Researcher: The target is a bacterial RNA 2',3'-cyclic phosphodiesterase.

Target sequence: MREEWRLFAAIPVPDDVRQRVAAAIAHLQARGYRAKWVDPEATHLTVKFFGSVATDSLPDLTRALRKSVTGLARFELQVHGAGAFPHPLRPRVLWLGIDGETAPLAQLVEQVERSAGSFAEKTDERPFHPHLTLARVRPEDLATLRALPQELERLARLPPLPFTVDRLTLYRSELFRSGPRYTIIEEFLLR

Starting minibinder: MMSYKEAMSLLYKLLRRLERTKDPRERRRLERMLDYLDLEIARMASGDEEFEQEFAEFAEENQ

This is the structural model for those sequences.
Amino acid sequence: MREEWRLFAAIPVPDDVRQRVAAAIAHLQARGYRAKWVDPEATHLTVKFFGSVATDSLPDLTRALRKSVTGLARFELQVHGAGAFPHPLRPRVLWLGIDGETAPLAQLVEQVERSAGSFAEKTDERPFHPHLTLARVRPEDLATLRALPQELERLARLPPLPFTVDRLTLYRSELFRSGPRYTIIEEFLLR
Amino acid sequence: MMSYKEAMSLLYKLLRRLERTKDPRERRRLERMLDYLDLEIARMASGDEEFEQEFAEFAEENQ
């Protein structure tokens, strides 16, 4: 059987952004909300999920990702806002928002899709809605999320937290009973 | 194969219909449709590998 790795490309975030994610999660947990909470240390801004990719395709994928960032200058984003997919009144994914220089971000997403999209397991027509995931909500936990819109509103009013985007990183994802483990495969620096 | 924009449009349409619907049987049908649509939209929007697995398990259990 050919070896396959589960891969995704993402923008890593700095420690102060990870700390804001951790604080948001801790606050919601302390209020008794139940959900599948993400590990704040694994926080990232996903650009593209590839799914399972044969490892002998890695050189071609790496070349495609390097092409996708060629000529792009580094830019600034900020953590700002909060919400839920599909809606705060029907929360299945809780998130912190990302704004700032979103036009360069959209350009990066488009260039990755154009150059490396063919390596993905599925065609991904994900909407452009940059976010940092806080939690995934199971149906049995919905009743614990009373007043969630008010809590999301409070999180949305936190001051914007800026960070620089200076690279795209290719990660391997491995699923363990304790949660996912991410390994950096390669990093692609912006100018 | 429904796009994210189409799915969100449908979500709001069904929510408005549910608001106006009094028949308990129709309300239950609409709620079931909304529950399924919630997860489909969340899958599309999140793009998260872990959510893809959870959605697949939900779909199997609700066959």

Modeller: All structures and binding outcomes here come from prediction, and none is an experimental measurement.

Researcher: The first round is L11E+A45L+D48E. Binder L11 rests on target P86, A45 on target F85, and D48 forms a salt bridge with target R136. What happens?

Modeller: The set is predicted to be neutral, so the starting design remains the running best. E11 pairs with target R90, L45 touches target F85 and P127, and E48 moves to target F49. Salt bridges to target R136, R92 and R6 are lost, so gains and losses may cancel.

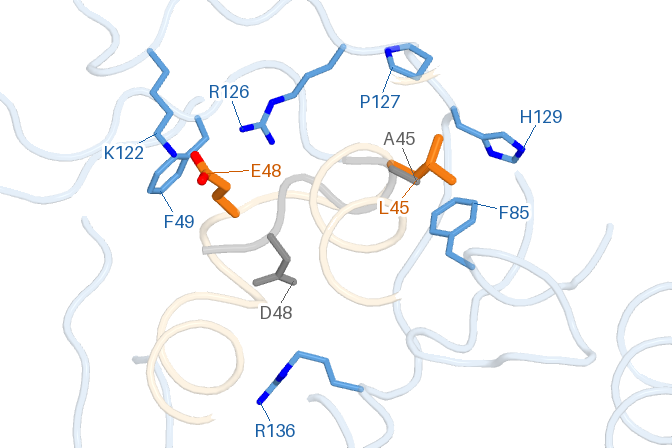
A45L and D48E near target F49, F85, P127 and R136, with old side chains gray, new ones orange and target residues blue. Here and below, any dashes link polar atoms that lie close in one sampled model; only those that persist from model to model count as bonds in the text.

Researcher: What about E31R+D38V on the second helix? E31 grazes target R90, while D38 lies against target P86 and pairs with its R90 and R92.

Modeller: Computed binding goes down, and no reliable pose emerges. Removing acids and adding a positive charge beside those arginines probably spoils the charge match, though the swaps aren't separated.

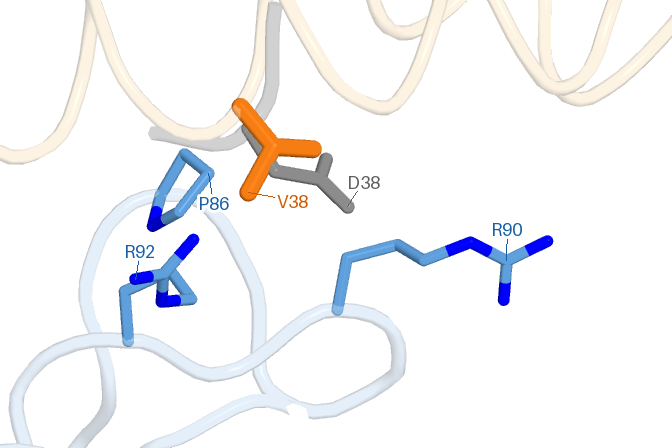
D38V with target P86, R90 and R92.

Researcher: Next is A42D+E49R. A42 sits against target F85 and R92. On the third helix, E49 touches target F49, pairs with target R6 and hydrogen-bonds to target S173.

Modeller: That ranks far lower, with the binder's placement uncertain. An acid may be unwelcome against the F85 ring, and an arginine could repel R6. Either might be responsible.

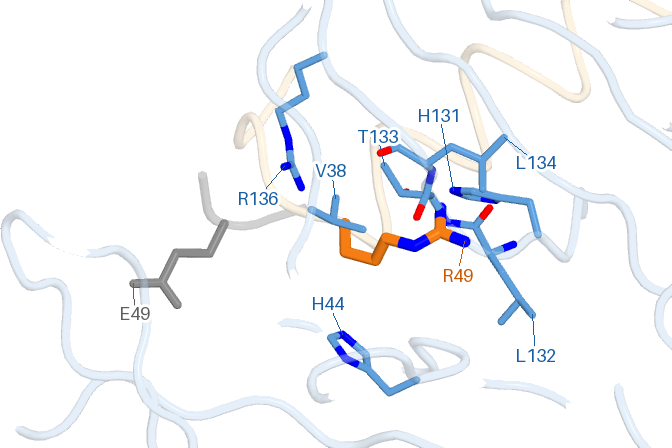
E49R laid onto the earlier pose, near target H44, H131, T133 and R136.

Researcher: And G47L+E49Y+F51E? G47, in the loop after the second helix, brushes target T46, F49 and R126. E49 has its salt bridge to target R6, and F51 leans on target V93 and R136.

Modeller: The variant comes out behind in the prediction, and the binder shifts. L47 meets target F85, Y49 makes a backbone hydrogen bond with target R6, and E51 pairs with target R92. Binder D35 and D38 lose contacts with that arginine, so the new pairing may come at the expense of existing ones.

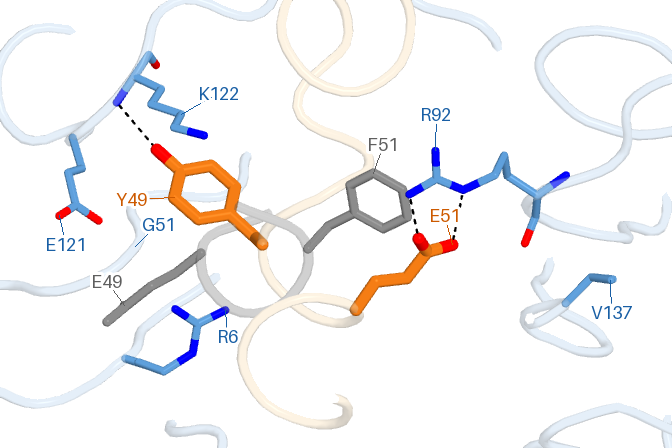
E49Y and F51E near target R6, R92 and K122, with the old binder laid onto the new pose.

Researcher: How does Y4I+G47I fare? Y4, on the first helix, lies on target P127, and G47 has only those faint loop contacts.

Modeller: It is predicted to weaken binding sharply, and the model can't settle on a pose. Losing the aromatic ring against proline could matter, as could forcing a branched side chain into the loop.

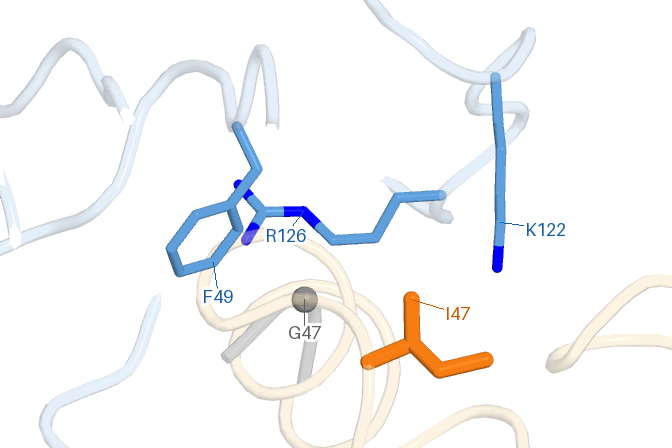
G47I laid onto the earlier pose, beside target F49, K122 and R126.

Researcher: Take M8V+D48Y. M8 hardly reaches target P86, and D48 pairs with target R136.

Modeller: The pair is predicted to be deleterious. Tyrosine can't keep that salt bridge and valine suits a helix less well, but without a dependable pose both explanations are guesses.

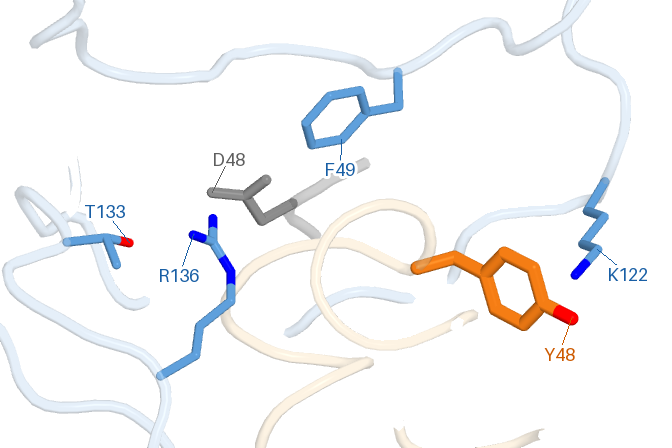
D48Y laid onto the earlier pose, among target F49, K122, T133 and R136.

Researcher: Then L15M+E50W. L15 touches target R90. E50 lies against target R136 and P180, and forms a salt bridge with the arginine.

Modeller: Computed binding goes up, and this becomes the running best. M15 stays on R90, while W50 keeps R136 and P180 as neighbours and adds target K36. A broad ring can cover the long stems of lysine and arginine, which may outweigh losing the salt bridges from binder E50 and E54. The methionine's share is unknown.

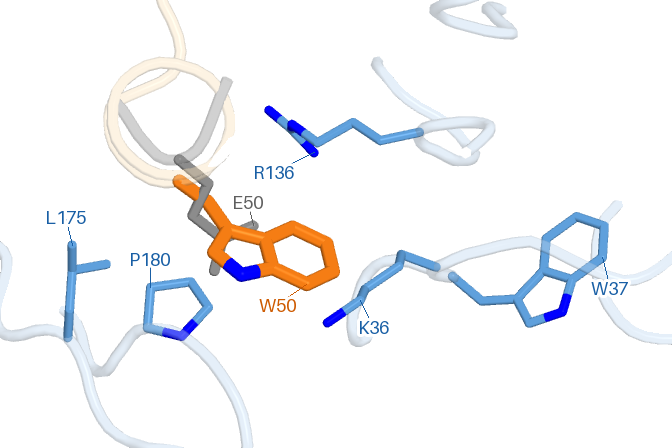
E50W with target K36, R136, L175 and P180.

Researcher: What does L34I do alone? L34, on the second helix, rests against target R90.

Modeller: It ranks much lower than the running best, with no trustworthy pose. Isoleucine is just as greasy but branches nearer the backbone, so I infer that leucine's shape matters, either against R90 or within the binder's fold.

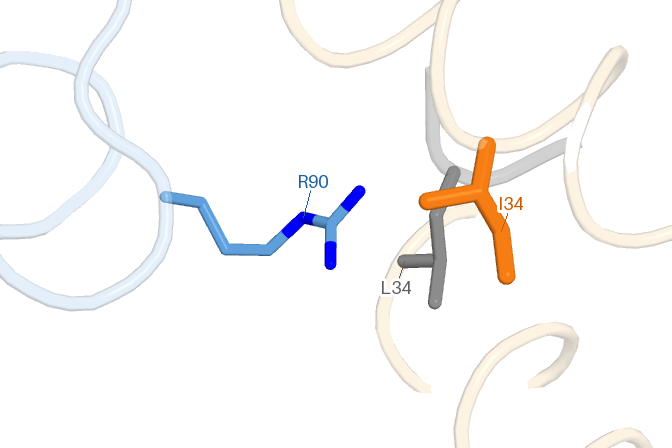
L34I beside target R90.

Researcher: How about Y4K, replacing the tyrosine that sits on target P127?

Modeller: It falls far behind in the prediction. K4 touches and hydrogen-bonds to target H129, but the P127 contact disappears. The ring against proline seems worth more than that new bond, which would also fit the earlier variant containing Y4I.

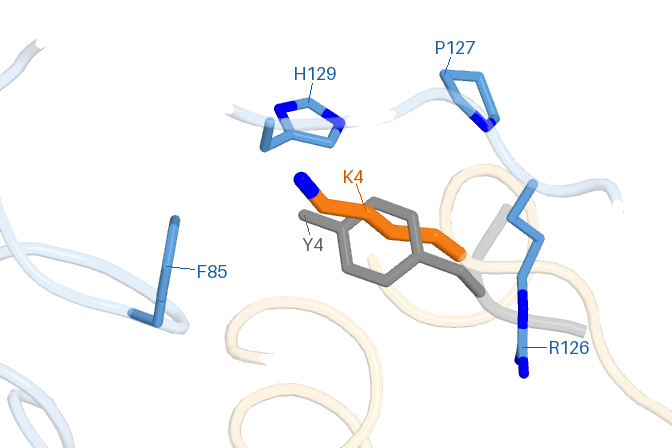
Y4K with target F85, R126, P127 and H129.

Researcher: Now M44R. The methionine only skims target R126 and P127.

Modeller: This swap is predicted to be beneficial and joins the running best. R44 makes a backbone hydrogen bond with target R126. Binder R43 also gains a salt bridge to target D124, and F51 reaches target R92, although binder E40 ends up near the like-charged D124. A long polar side chain probably helps this helix settle against the target's loop.

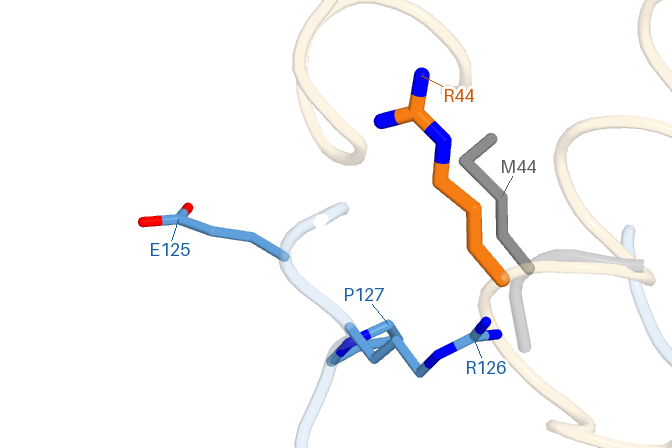
M44R beside target E125, R126 and P127.

Researcher: What about L34Y, putting a ring where leucine meets target R90?

Modeller: Computed binding drops steeply, and the pose is unresolved. Tyrosine can stack on arginine, but may be too bulky here. Together with L34I, this suggests a closely fitted position.

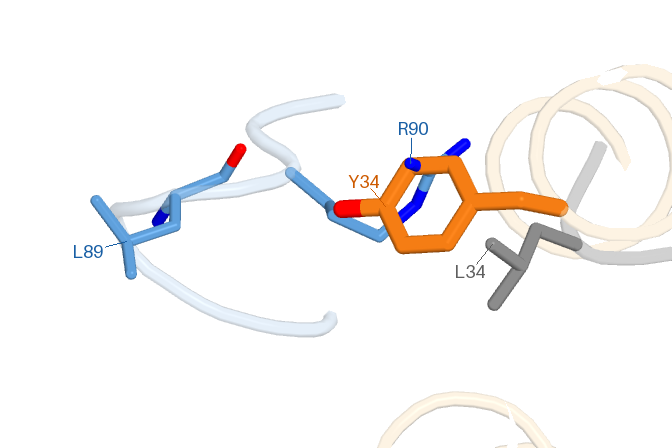
L34Y laid onto the earlier pose, near target L89 and R90.

Researcher: And D38E? The aspartate touches target P86 and pairs with both R90 and R92 of the target.

Modeller: It ranks lower. E38 keeps all those contacts, and binder A42 even gains packing on target F85 and R92, so the contacts don't explain the decline. The longer acid might simply fit less comfortably.

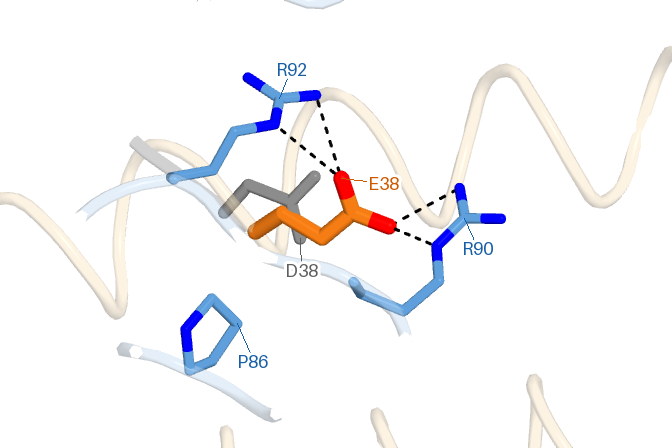
D38E with target P86, R90 and R92.

Researcher: Next comes E40F+G47M+F51I. E40 sits near the negative charge of target D124, G47 still grazes target T46, F49 and R126, and F51 lies on target R92, V93 and R136.

Modeller: Together they are predicted to strengthen binding greatly, and all are carried into the running best. M47 nestles among target T46, F49, R126 and F128. I51 keeps V93 and R136, while F40 has no lasting target contact. Binder R44 also engages target E125.

Filling the space by the loop and removing a repulsion are both plausible reasons. Flexible methionine may fit where leucine and isoleucine struggle, but every swap at position 47 comes with others, so none can take the credit alone.

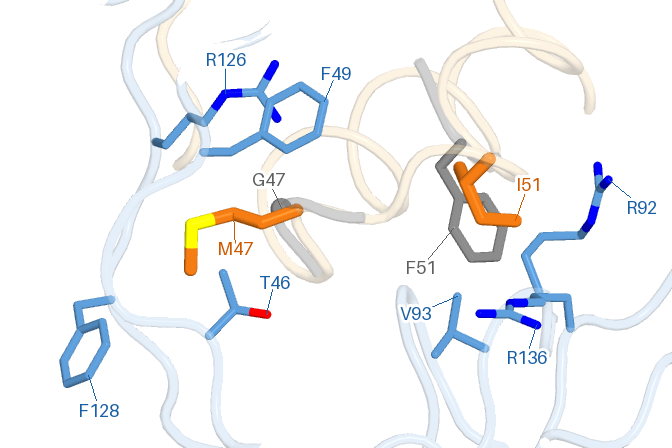
G47M and F51I among target T46, F49, V93, R126, F128 and R136.

Researcher: What happens with W50E+E54R? W50 now covers target K36, R136 and L175, while E54 is just within reach of target R92 and R138.

Modeller: The prediction puts it well behind, by a large margin. E50 retains only R136, and R54 finds no stable partner. Binder Y4, A42 and R43 lose contacts too. I suspect the missing ring, though the added positive charge could contribute.

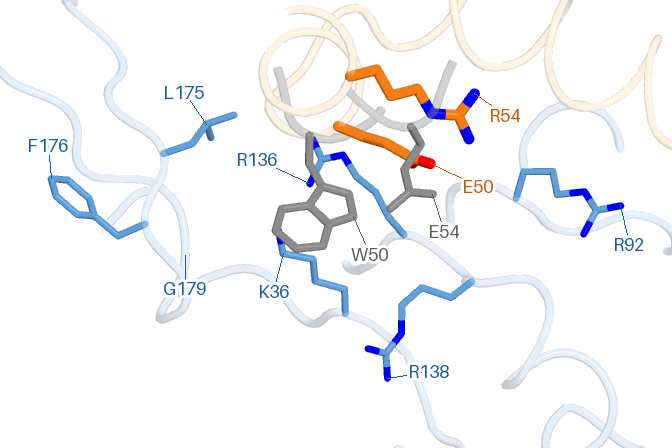
W50E and E54R with target K36, R92, R136, R138 and L175.

Researcher: Consider D38S+A56R. D38 lies against target P86, R90 and R92 and pairs with R90. A56 has no consistent contact with the target.

Modeller: That is predicted to be strongly deleterious, leaving no convincing pose. Serine gives up the charge facing those arginines, a likely cost, but R56 isn't ruled out.

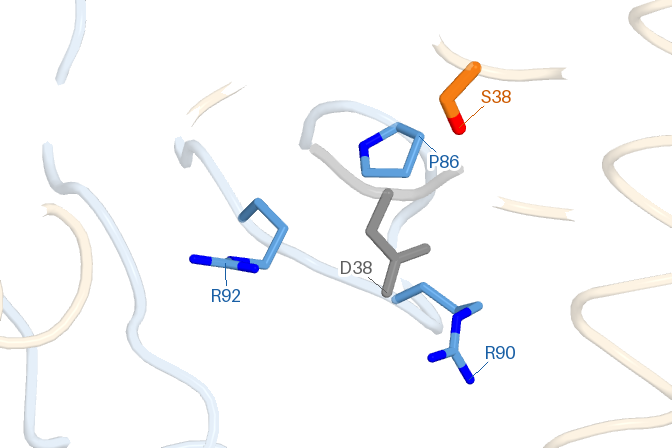
D38S laid onto the earlier pose, with target P86, R90 and R92.

Researcher: And L11F+A56R? L11 rests on target P86, and A56 again starts without a partner.

Modeller: Computed binding goes down. F11 spreads across target P86, H87 and R90, but binder M15 loses H87 and binder E31 loses its salt bridge to R90. R56 approaches the positive target R6. Crowding or repulsion could be the cause.

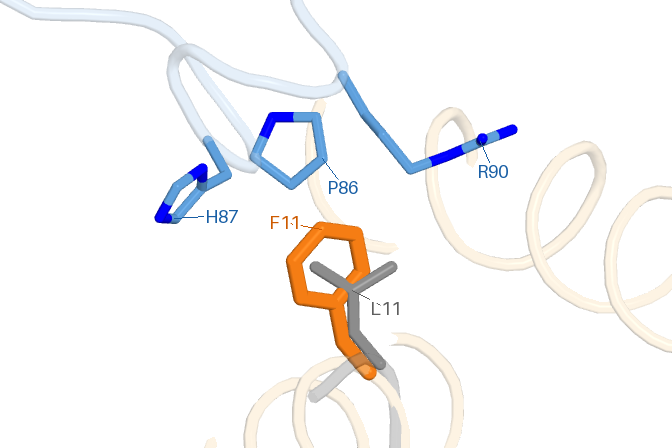
L11F against target P86, H87 and R90.

Researcher: What of A42L+R43E+E54Y? A42 sits on target F85. R43 pairs with target D124 and makes a backbone hydrogen bond with target R126, despite their like charges. E54 is at the fringe of target R92 and R138.

Modeller: This ranks far lower, and the binder moves. L42 meets target R92 and V93 instead of F85, E43 only brushes target K122, and Y54 holds nothing steadily. Binder Y4 and R44 lose contacts with the target's loop around E125. Extra bulk at 42 or the charge reversal at 43 may dislodge the helix.

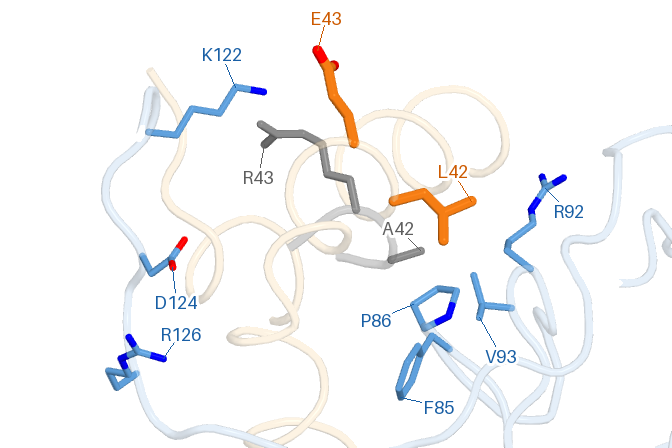
A42L and R43E with target F85, R92, V93, K122, D124 and R126.

Researcher: How does W50E do by itself, replacing the ring on target K36, R136 and L175?

Modeller: It is predicted to weaken binding severely. The pose shifts, with E50 now touching target F49 and pairing with target R126, while binder Y4, A42 and R43 again lose contacts. This isolates the tryptophan's importance in this design: it seems to anchor the binder in a way a new salt bridge can't replace.

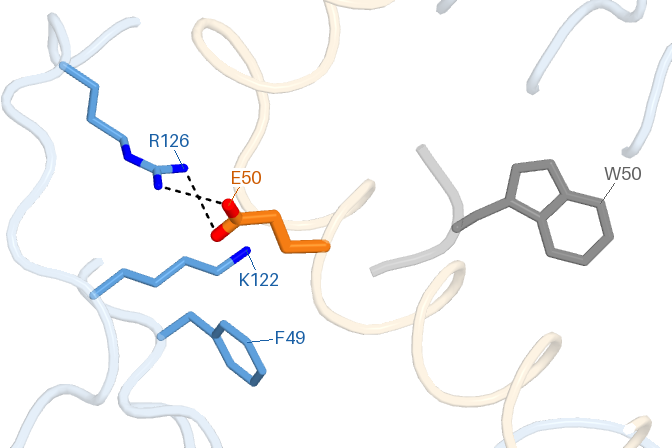
W50E near target F49, K122 and R126, with the old binder laid onto the new pose.

Researcher: Which design is best overall?

Modeller: The one carrying L15M+E40F+M44R+G47M+E50W+F51I. It ranks far above the start, and its interface is predicted with confidence.

Its sequence is: MMSYKEAMSLLYKLMRRLERTKDPRERRRLERMLDYLDLFIARRASMDEWIEQEFAEFAEENQ

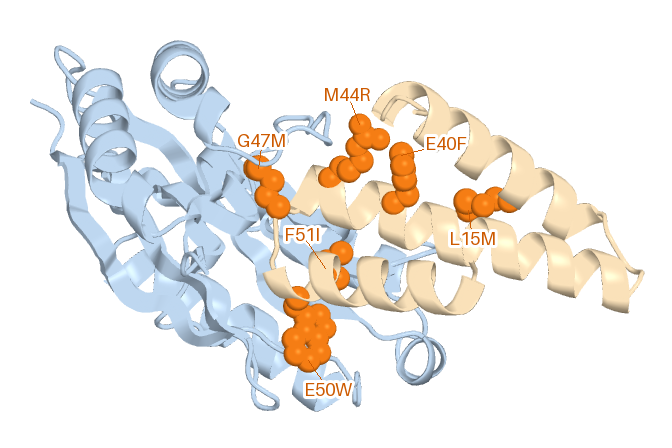
The whole final complex, with the target pale blue, the binder pale orange and side chains that differ from the start as orange spheres.

Researcher: So what does this target want from a binder?

Modeller: The predictions favor close hydrophobic packing alongside well-placed charges. Single swaps give the firmest support: tryptophan at binder position 50 over target K36, R136 and L175, tyrosine at 4 on target P127, leucine at 34 against target R90, aspartate at 38 facing target R90 and R92, and arginine at 44 by target E125 and R126.

With less certainty, they favor methionine at 47 near target F49 and F128, isoleucine at 51 on target V93, a small residue at 42 against target F85, and arginine at 43 opposite target D124. Acids at 35, 48 and 49 complement target R90, R136 and R6.

They argue against losing the rings at 4 and 50, reshaping 34, and lengthening the acid at 38. Neutralizing 38 or adding arginines near the target's positive patches also looks risky, though those changes only appear in combinations. An extra contact is no assurance of better predicted binding, especially when it displaces existing ones.